A minibinder against the murein endopeptidase MepS

The target, murein DD-endopeptidase MepS/murein LD-carboxypeptidase from Gammaproteobacteria: MQWVVKHHHWQASQDEFENLVRNVDVKSRIMDQYADWKGVRYRLGGSTKKGIDCSGFVQRTFREQFGLELPRSTYEQQEMGKSVSRSNLRTGDLVLFRAGSTGRHVGIYIGNNQFVHASTSSGVIISSMNEPYWKKRYNEARRVLSRS

The starting binder, 93 residues long: DDGLSPEEILAELLRVAEAQDEEVFRVLRDRIRAAAANPTPESMGQFAGENARFAAEQAETQSPKVIRRLRKIAELLLRLRRRLQALADAAAQ

The two are predicted to dock like this:
Amino acid sequence: MQWVVKHHHWQASQDEFENLVRNVDVKSRIMDQYADWKGVRYRLGGSTKKGIDCSGFVQRTFREQFGLELPRSTYEQQEMGKSVSRSNLRTGDLVLFRAGSTGRHVGIYIGNNQFVHASTSSGVIISSMNEPYWKKRYNEARRVLSRS
Amino acid sequence: DDGLSPEEILAELLRVAEAQDEEVFRVLRDRIRAAAANPTPESMGQFAGENARFAAEQAETQSPKVIRRLRKIAELLLRLRRRLQALADAAAQ
């Protein structure tokens, strides 16, 4: 009875609800990867616990947590998915910076202006996009995870 | 989902939140018990929506361990919402 009267509200709320649940799921998977890789040293061209670079960490994270094969290089990764404005970032978006030896550095946005990445100086860590170094070097973002 | 009543889903929510020291789970346990004490389709639907927002909000700052539990909580809240919708659709028949 009462549910029939409110069916329209449920539909709109259901889409919002599913997005909330998906955001928690994506965040959980990325944070699990971070916990496993936290502090692993940076190594250009690396792809293992003995050392990993920024695009290698992104590639491994998406393969292992989402079953999504991303290309190996940062240049290729920046062409994947669709372009996302800074104001529309969602957890799981790739964030790219003008940094590093190849001119591009990539990380994974995790909300609250934070991203996880293999830092050249600190290994796998969480950094703030509001920190002056990263804020000055921010370039673009790419959404590689489908919404549905 | 197909096999669980709204009451059974609330019990599973309580089980997932049980025996956790973090404040977020203490808050959730209190809310789950309140929802179970006087369940109506409207009150359970509002409970599910409010606490999915709460879980997503808390996931912004919590540790990976806490977020894994919030993921289970969020999935159960989605099941609750879907079950309530299915019951409403059946009642319209």

The site lay mainly along a helical stretch of the target, from Ser13 to Ala35. It offered a hydrophobic patch of Phe17, Leu20, Val21 and Val24, with the acidic Glu16, Glu18, Asp25 and Asp32 around and beyond it. The binder set its third and fourth helices against this stretch, and also reached the target's Asn112 loop and N-terminal segment.

All structures and outcomes here were computational predictions, and no effect on binding was measured by experiment. Each step made one mutation in the reference, meaning the best design up to that point, and was judged against it.

Step 1. We began with p.Ala59Tyr in the binder's third helix, where the alanine's backbone formed a hydrogen bond with target Lys27. The modelled interface deteriorated sharply. No reliable binding arrangement emerged for the variant. A backbone bond requires the helix to come close, and an aromatic ring probably needed more room than that approach allowed. The starting design remained the reference.

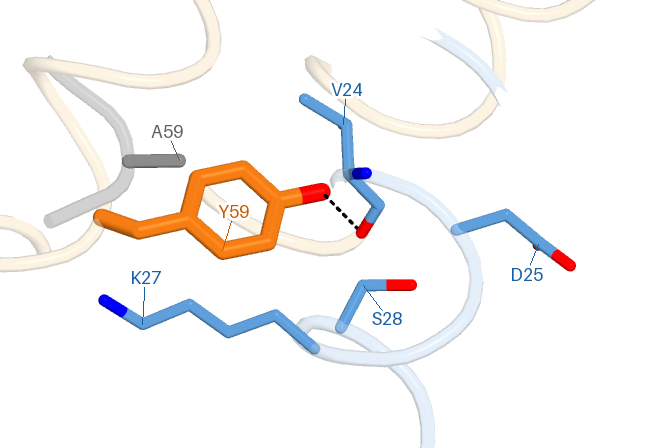
The site of p.Ala59Tyr near target Val24, Asp25, Lys27 and Ser28, with the old side chain in gray, the new one in orange and target residues in blue, as in every close-up. Here and below, any dashes link polar atoms that lie close in one sampled model; a bond that most other predictions lack is treated as absent in the text.

Step 2. Next door, p.Glu60Arg replaced a glutamate that was hydrogen-bonded to the backbone of target Asn112. The result was a large deterioration of the modelled interface, and the binder could not be placed with confidence. Arginine cannot accept a hydrogen bond as a carboxylate does, and its positive charge may also have been unwelcome near target Lys27. Glu60 stayed.

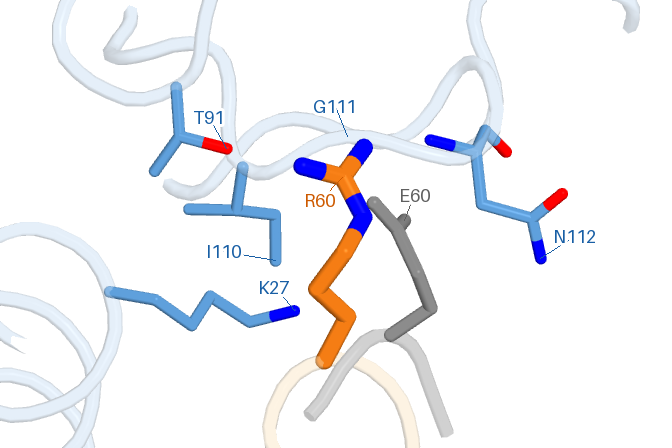
The mutation p.Glu60Arg, overlaid on the reference pose, with target Lys27, Thr91, Ile110, Gly111 and Asn112.

Step 3. Binder Arg53, also in the third helix, formed a salt bridge with target Glu16 and lay against Leu20. With p.Arg53Glu, the modelled interface deteriorated badly. The position of the binder became uncertain, plausibly because an attractive charge pair had been exchanged for two acids facing each other. The mutation was dropped.

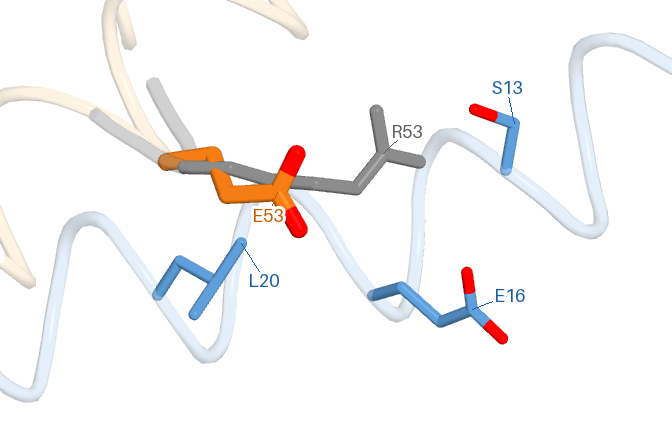
A view of p.Arg53Glu beside target Ser13, Glu16 and Leu20.

Step 4. The mutation p.Arg53Ile put a branched hydrocarbon in place of that same partner of target Glu16 and Leu20. Here too the modelled interface deteriorated greatly, leaving no dependable pose. Since isoleucine carries no charge, repulsion could not account for both results. The shared loss was more likely arginine's combination of a long stem against the leucine and a positive tip at the glutamate. Arg53 was retained.

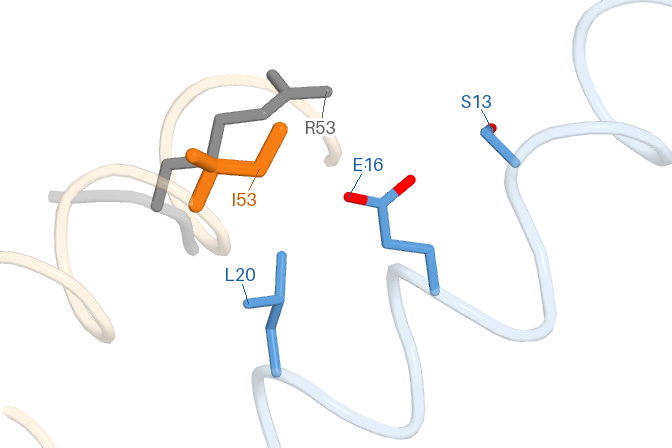
A view of p.Arg53Ile beside target Ser13, Glu16 and Leu20.

Step 5. One turn along the helix, p.Ala56Arg lengthened a residue whose methyl group rested on target Leu20. A steep deterioration of the modelled interface followed. There was no trustworthy complex to inspect, but a long, charged side chain was probably hard to accommodate against this hydrophobic surface. The reference kept its alanine.

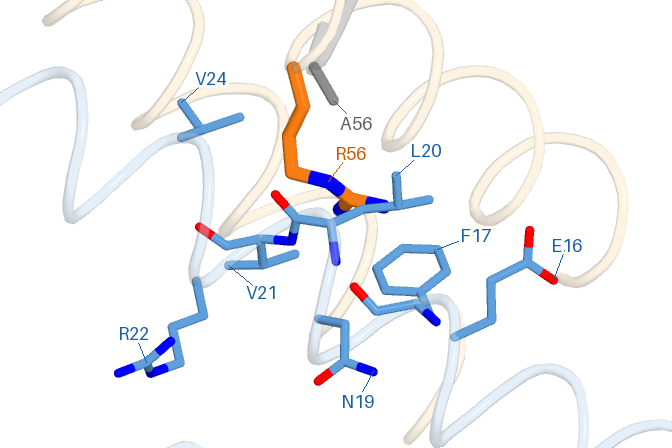
The mutation p.Ala56Arg, overlaid on the reference pose, among target Glu16, Phe17, Asn19, Leu20, Val21, Arg22 and Val24.

Step 6. In the binder's fourth helix, p.Arg68Asn changed the residue that formed a salt bridge with target Asp32. The modelled interface deteriorated severely, and no convincing docked structure remained. Asparagine is polar but short and neutral, so it presumably could not replace the charge pairing at this end of the site. It was not carried forward.

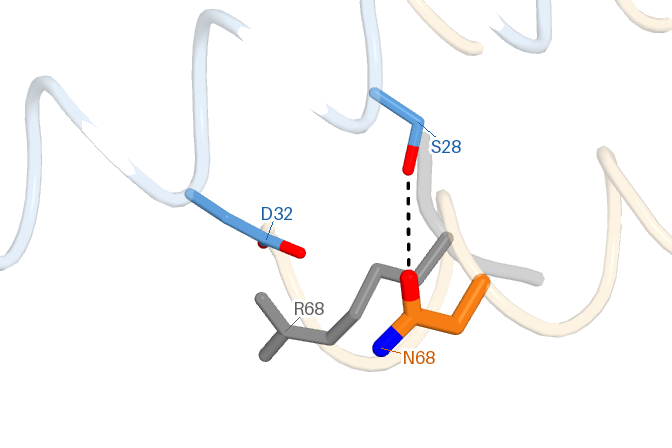
The site of p.Arg68Asn with target Ser28 and Asp32.

Step 7. The adjacent binder residue, Arg69, had no persistent contact with the target. On introducing p.Arg69His, the modelled interface improved. The histidine made no lasting contact either, although binder Pro6, Met44 and Leu87 now lay against target Trp3. Any effect was presumably indirect, and the contacts did not explain how it arose. This variant became the reference.

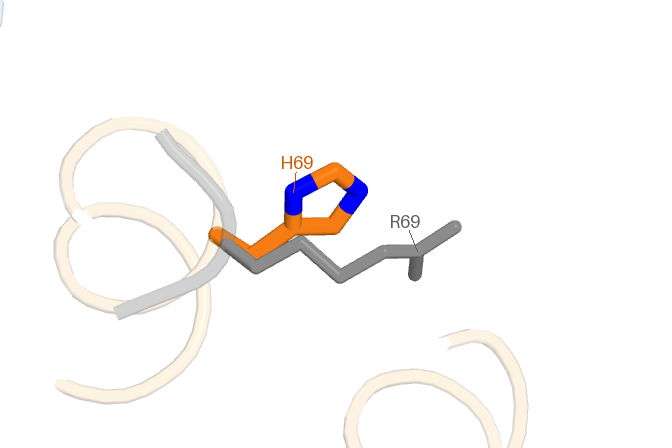
The site of p.Arg69His, with no target residue close enough to be drawn.

Step 8. Further along the fourth helix, p.Leu78Arg replaced a leucine nestled against target Phe17 and Val21. The modelled interface deteriorated markedly. With no credible pose, there were no new contacts to explain the result, which showed only that this particular reference did not accommodate the exchange. Leu78 was left in place.

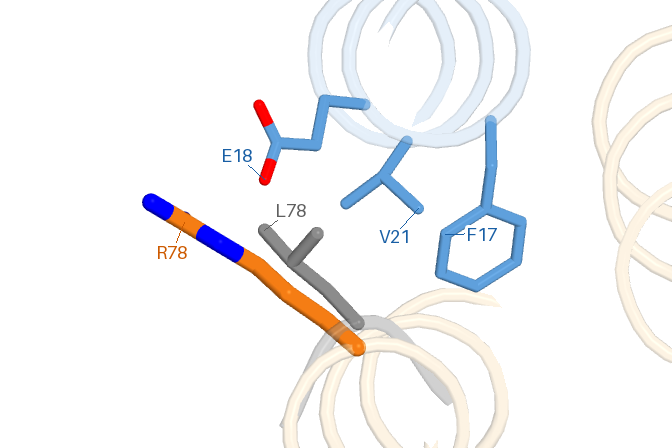
The mutation p.Leu78Arg next to target Phe17, Glu18 and Val21.

Step 9. Binder Glu75, in the same helix, sat close to target Asp25, which carried the same negative charge. The mutation was p.Glu75Leu, and the modelled interface improved. The leucine only grazed target Val21, so relief of repulsion seemed a likelier cause than added packing. Elsewhere, the backbone of binder Pro41 gained a hydrogen bond to target Trp10, and binder Arg81 traded its bonds with Ser13 and the Trp10 backbone for one with the Ala12 backbone. Binder Arg71 stopped packing against target Arg29. The new reference carried both His69 and Leu75.

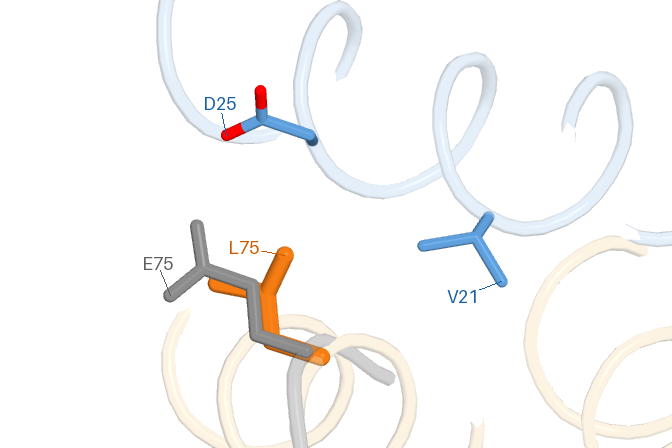
The mutation p.Glu75Leu next to target Val21 and Asp25.

Step 10. We returned to the binder's salt bridge with target Asp32, this time with p.Arg68Tyr. The modelled interface deteriorated, though less drastically than it had with asparagine in the earlier background. Tyrosine made only glancing contact with target Ser28 and Asp32. Binder Arg81 gained a hydrogen bond to target Gln14, while Pro41 lost its bond to Trp10. That two very different neutral residues both fell short suggested that the positive charge mattered, and Arg68 stayed.

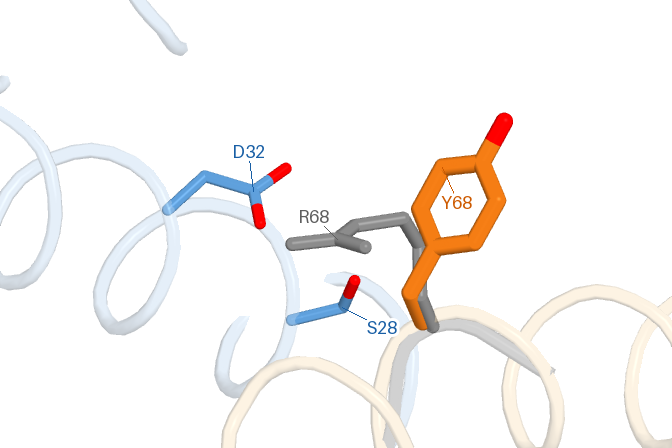
The site of p.Arg68Tyr with target Ser28 and Asp32.

Step 11. Binder Leu70, in the fourth helix, just brushed target Val24. Under p.Leu70Thr, the modelled interface deteriorated heavily and the binder lacked a well-defined placement. So light a contact hardly explained so large an effect. The leucine may have supported the binder's own helix packing, a job for which the smaller, more polar threonine is less suited. The reference was unchanged.

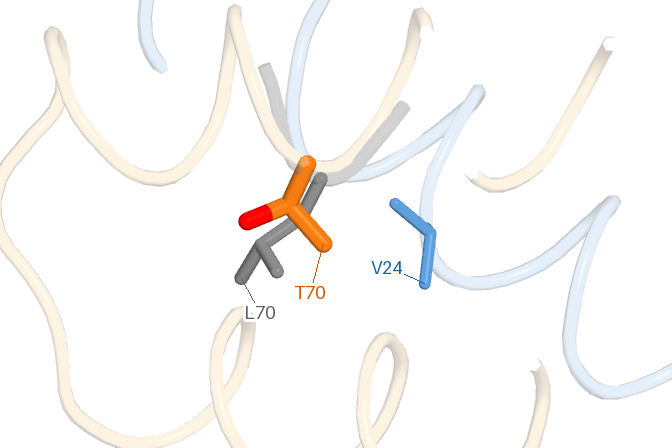
A close-up of p.Leu70Thr and target Val24.

Step 12. The mutation p.Leu70Arg tried a long, charged side chain at the same faint contact with target Val24. Again the deterioration of the modelled interface was large, with no reliable pose. A shorter and a longer polar residue had now given the same result, which pointed to a need for leucine's hydrophobic shape, although its structural role remained an inference. Leu70 was kept.

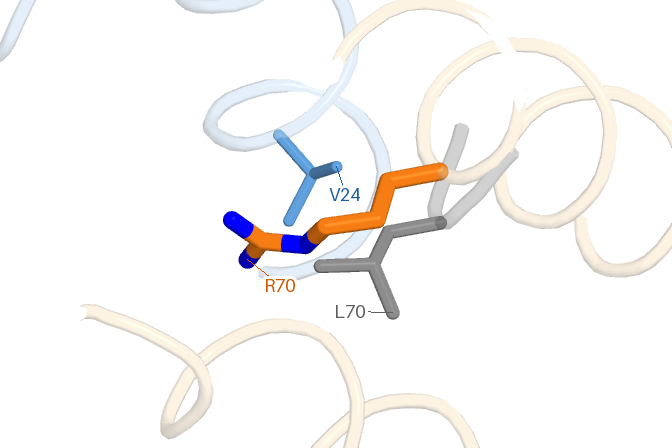
A close-up of p.Leu70Arg and target Val24.

Step 13. In the third helix, p.Pro41Ile altered a binder residue that lay against target Trp3, Val5 and His8 and made a backbone hydrogen bond with Trp10. The modelled interface was essentially unchanged. Isoleucine retained only a light touch on Trp10, so the proline's contacts with the target's N-terminal segment apparently contributed little. With nothing gained, the reference kept Pro41.

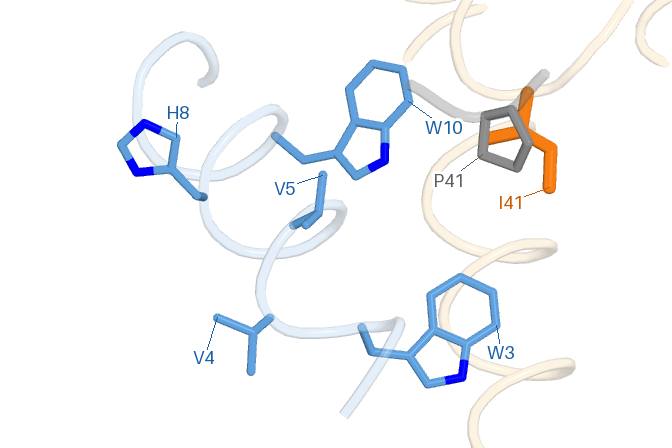
The mutation p.Pro41Ile with target Trp3, Val4, Val5, His8 and Trp10.

Step 14. The mutation p.Leu78Arg came up again, now in a reference containing Leu75, where binder Leu78 lay against target Phe17, Glu18 and Val21. This time the modelled interface improved. Arginine preserved the packing on Phe17 and Val21 and added a salt bridge with Glu18, a sensible fit where a hydrophobic patch meets an acid. Binder Arg81 switched its hydrogen bond from the backbone of target Ala12 to Gln14, and Pro41 lost its bond to Trp10. The only sequence difference from the variant in step 8 was p.Glu75Leu, so the outcome depended on that neighbour. Perhaps Glu75 had diverted the arginine, or its repulsion had left the complex too marginal to absorb a change. Arg78 joined the reference.

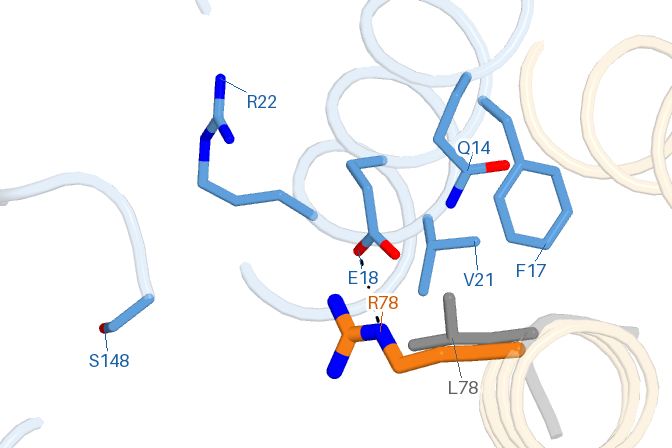
The mutation p.Leu78Arg among target Gln14, Phe17, Glu18, Val21, Arg22 and Ser148.

Step 15. With p.Ala56Val, the small binder residue resting on target Leu20 became somewhat bulkier. The modelled interface neither improved nor deteriorated appreciably. Valine reached target Asn23 and Val24 as well as Leu20, and binder Ala48 gained contact with Phe17, but Arg81 lost its hydrogen bond to Gln14. The position evidently had room for a compact hydrophobic group, in contrast to arginine, yet the wider contact brought no net benefit. Ala56 remained.

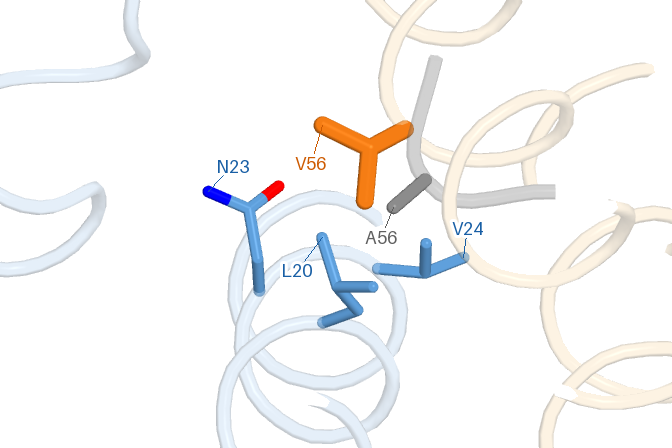
The site of p.Ala56Val with target Leu20, Asn23 and Val24.

Step 16. The mutation p.Arg78Ile replaced the binder arginine that lay across target Phe17 and Val21 and paired with Glu18. The modelled interface deteriorated substantially. Isoleucine held on to Phe17 but lost both Val21 and the salt bridge. Binder Ala48 picked up Phe17, and Arg81 moved from target Gln14 back to the Ala12 backbone. A short side chain branched close to the backbone probably could not span the patch as leucine and arginine had, and it offered no charge. Arg78 was retained.

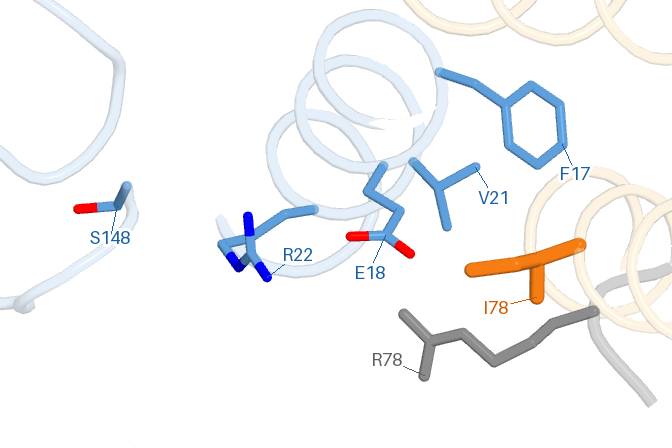
The mutation p.Arg78Ile among target Phe17, Glu18, Val21, Arg22 and Ser148.

The best design overall was therefore the one from step 14, carrying p.Arg69His, p.Glu75Leu and p.Leu78Arg. Its modelled interface was confidently predicted and greatly improved over the start.

The final sequence: DDGLSPEEILAELLRVAEAQDEEVFRVLRDRIRAAAANPTPESMGQFAGENARFAAEQAETQSPKVIRHLRKIALLLRRLRRRLQALADAAAQ

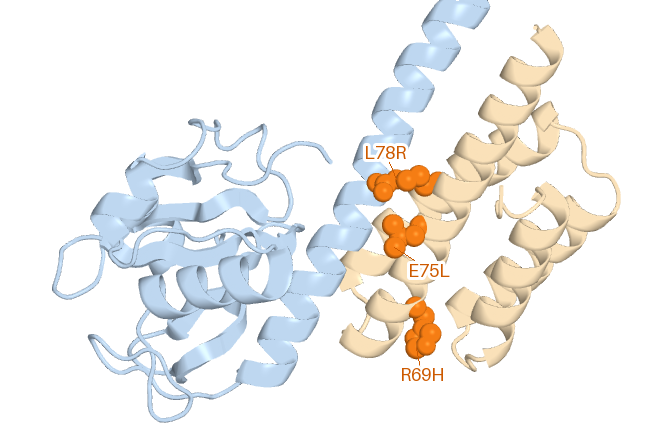
The whole final complex, with the target in pale blue, the binder in pale orange and the side chains that differ from the start as orange spheres.

For this target, the predictions favored two helices covering the hydrophobic patch, with arginines reaching the surrounding acids. Binder Ala52, Ala56, Ala74 and Leu77 covered target Phe17, Leu20, Val21 and Val24, while Pro64 and Ile67 continued the packing toward Lys27, Ser28, Met31 and Ala35. Binder Arg53 paired with target Glu16, Arg68 with Asp32, Arg71 with Asp25 and Arg78 with Glu18, and Arg81 bonded to Gln14 while lying on Phe17. Among these arginines, replacements were tested at 53, 68 and 78, and each was unfavorable.

The models also favored small side chains at binder positions 56 and 59, glutamate over arginine at 60, leucine at 70 and, for unclear reasons, histidine at 69. They argued against an acid facing target Glu16 or Asp25, bulk where the third helix came closest, and polar residues at 70. Extra contact alone, whether through Val56 or between Pro41 and the target's N-terminal segment, offered no clear predicted advantage. Arginine at 78 was favored only once leucine had replaced the acid at 75, so those two choices were best taken together.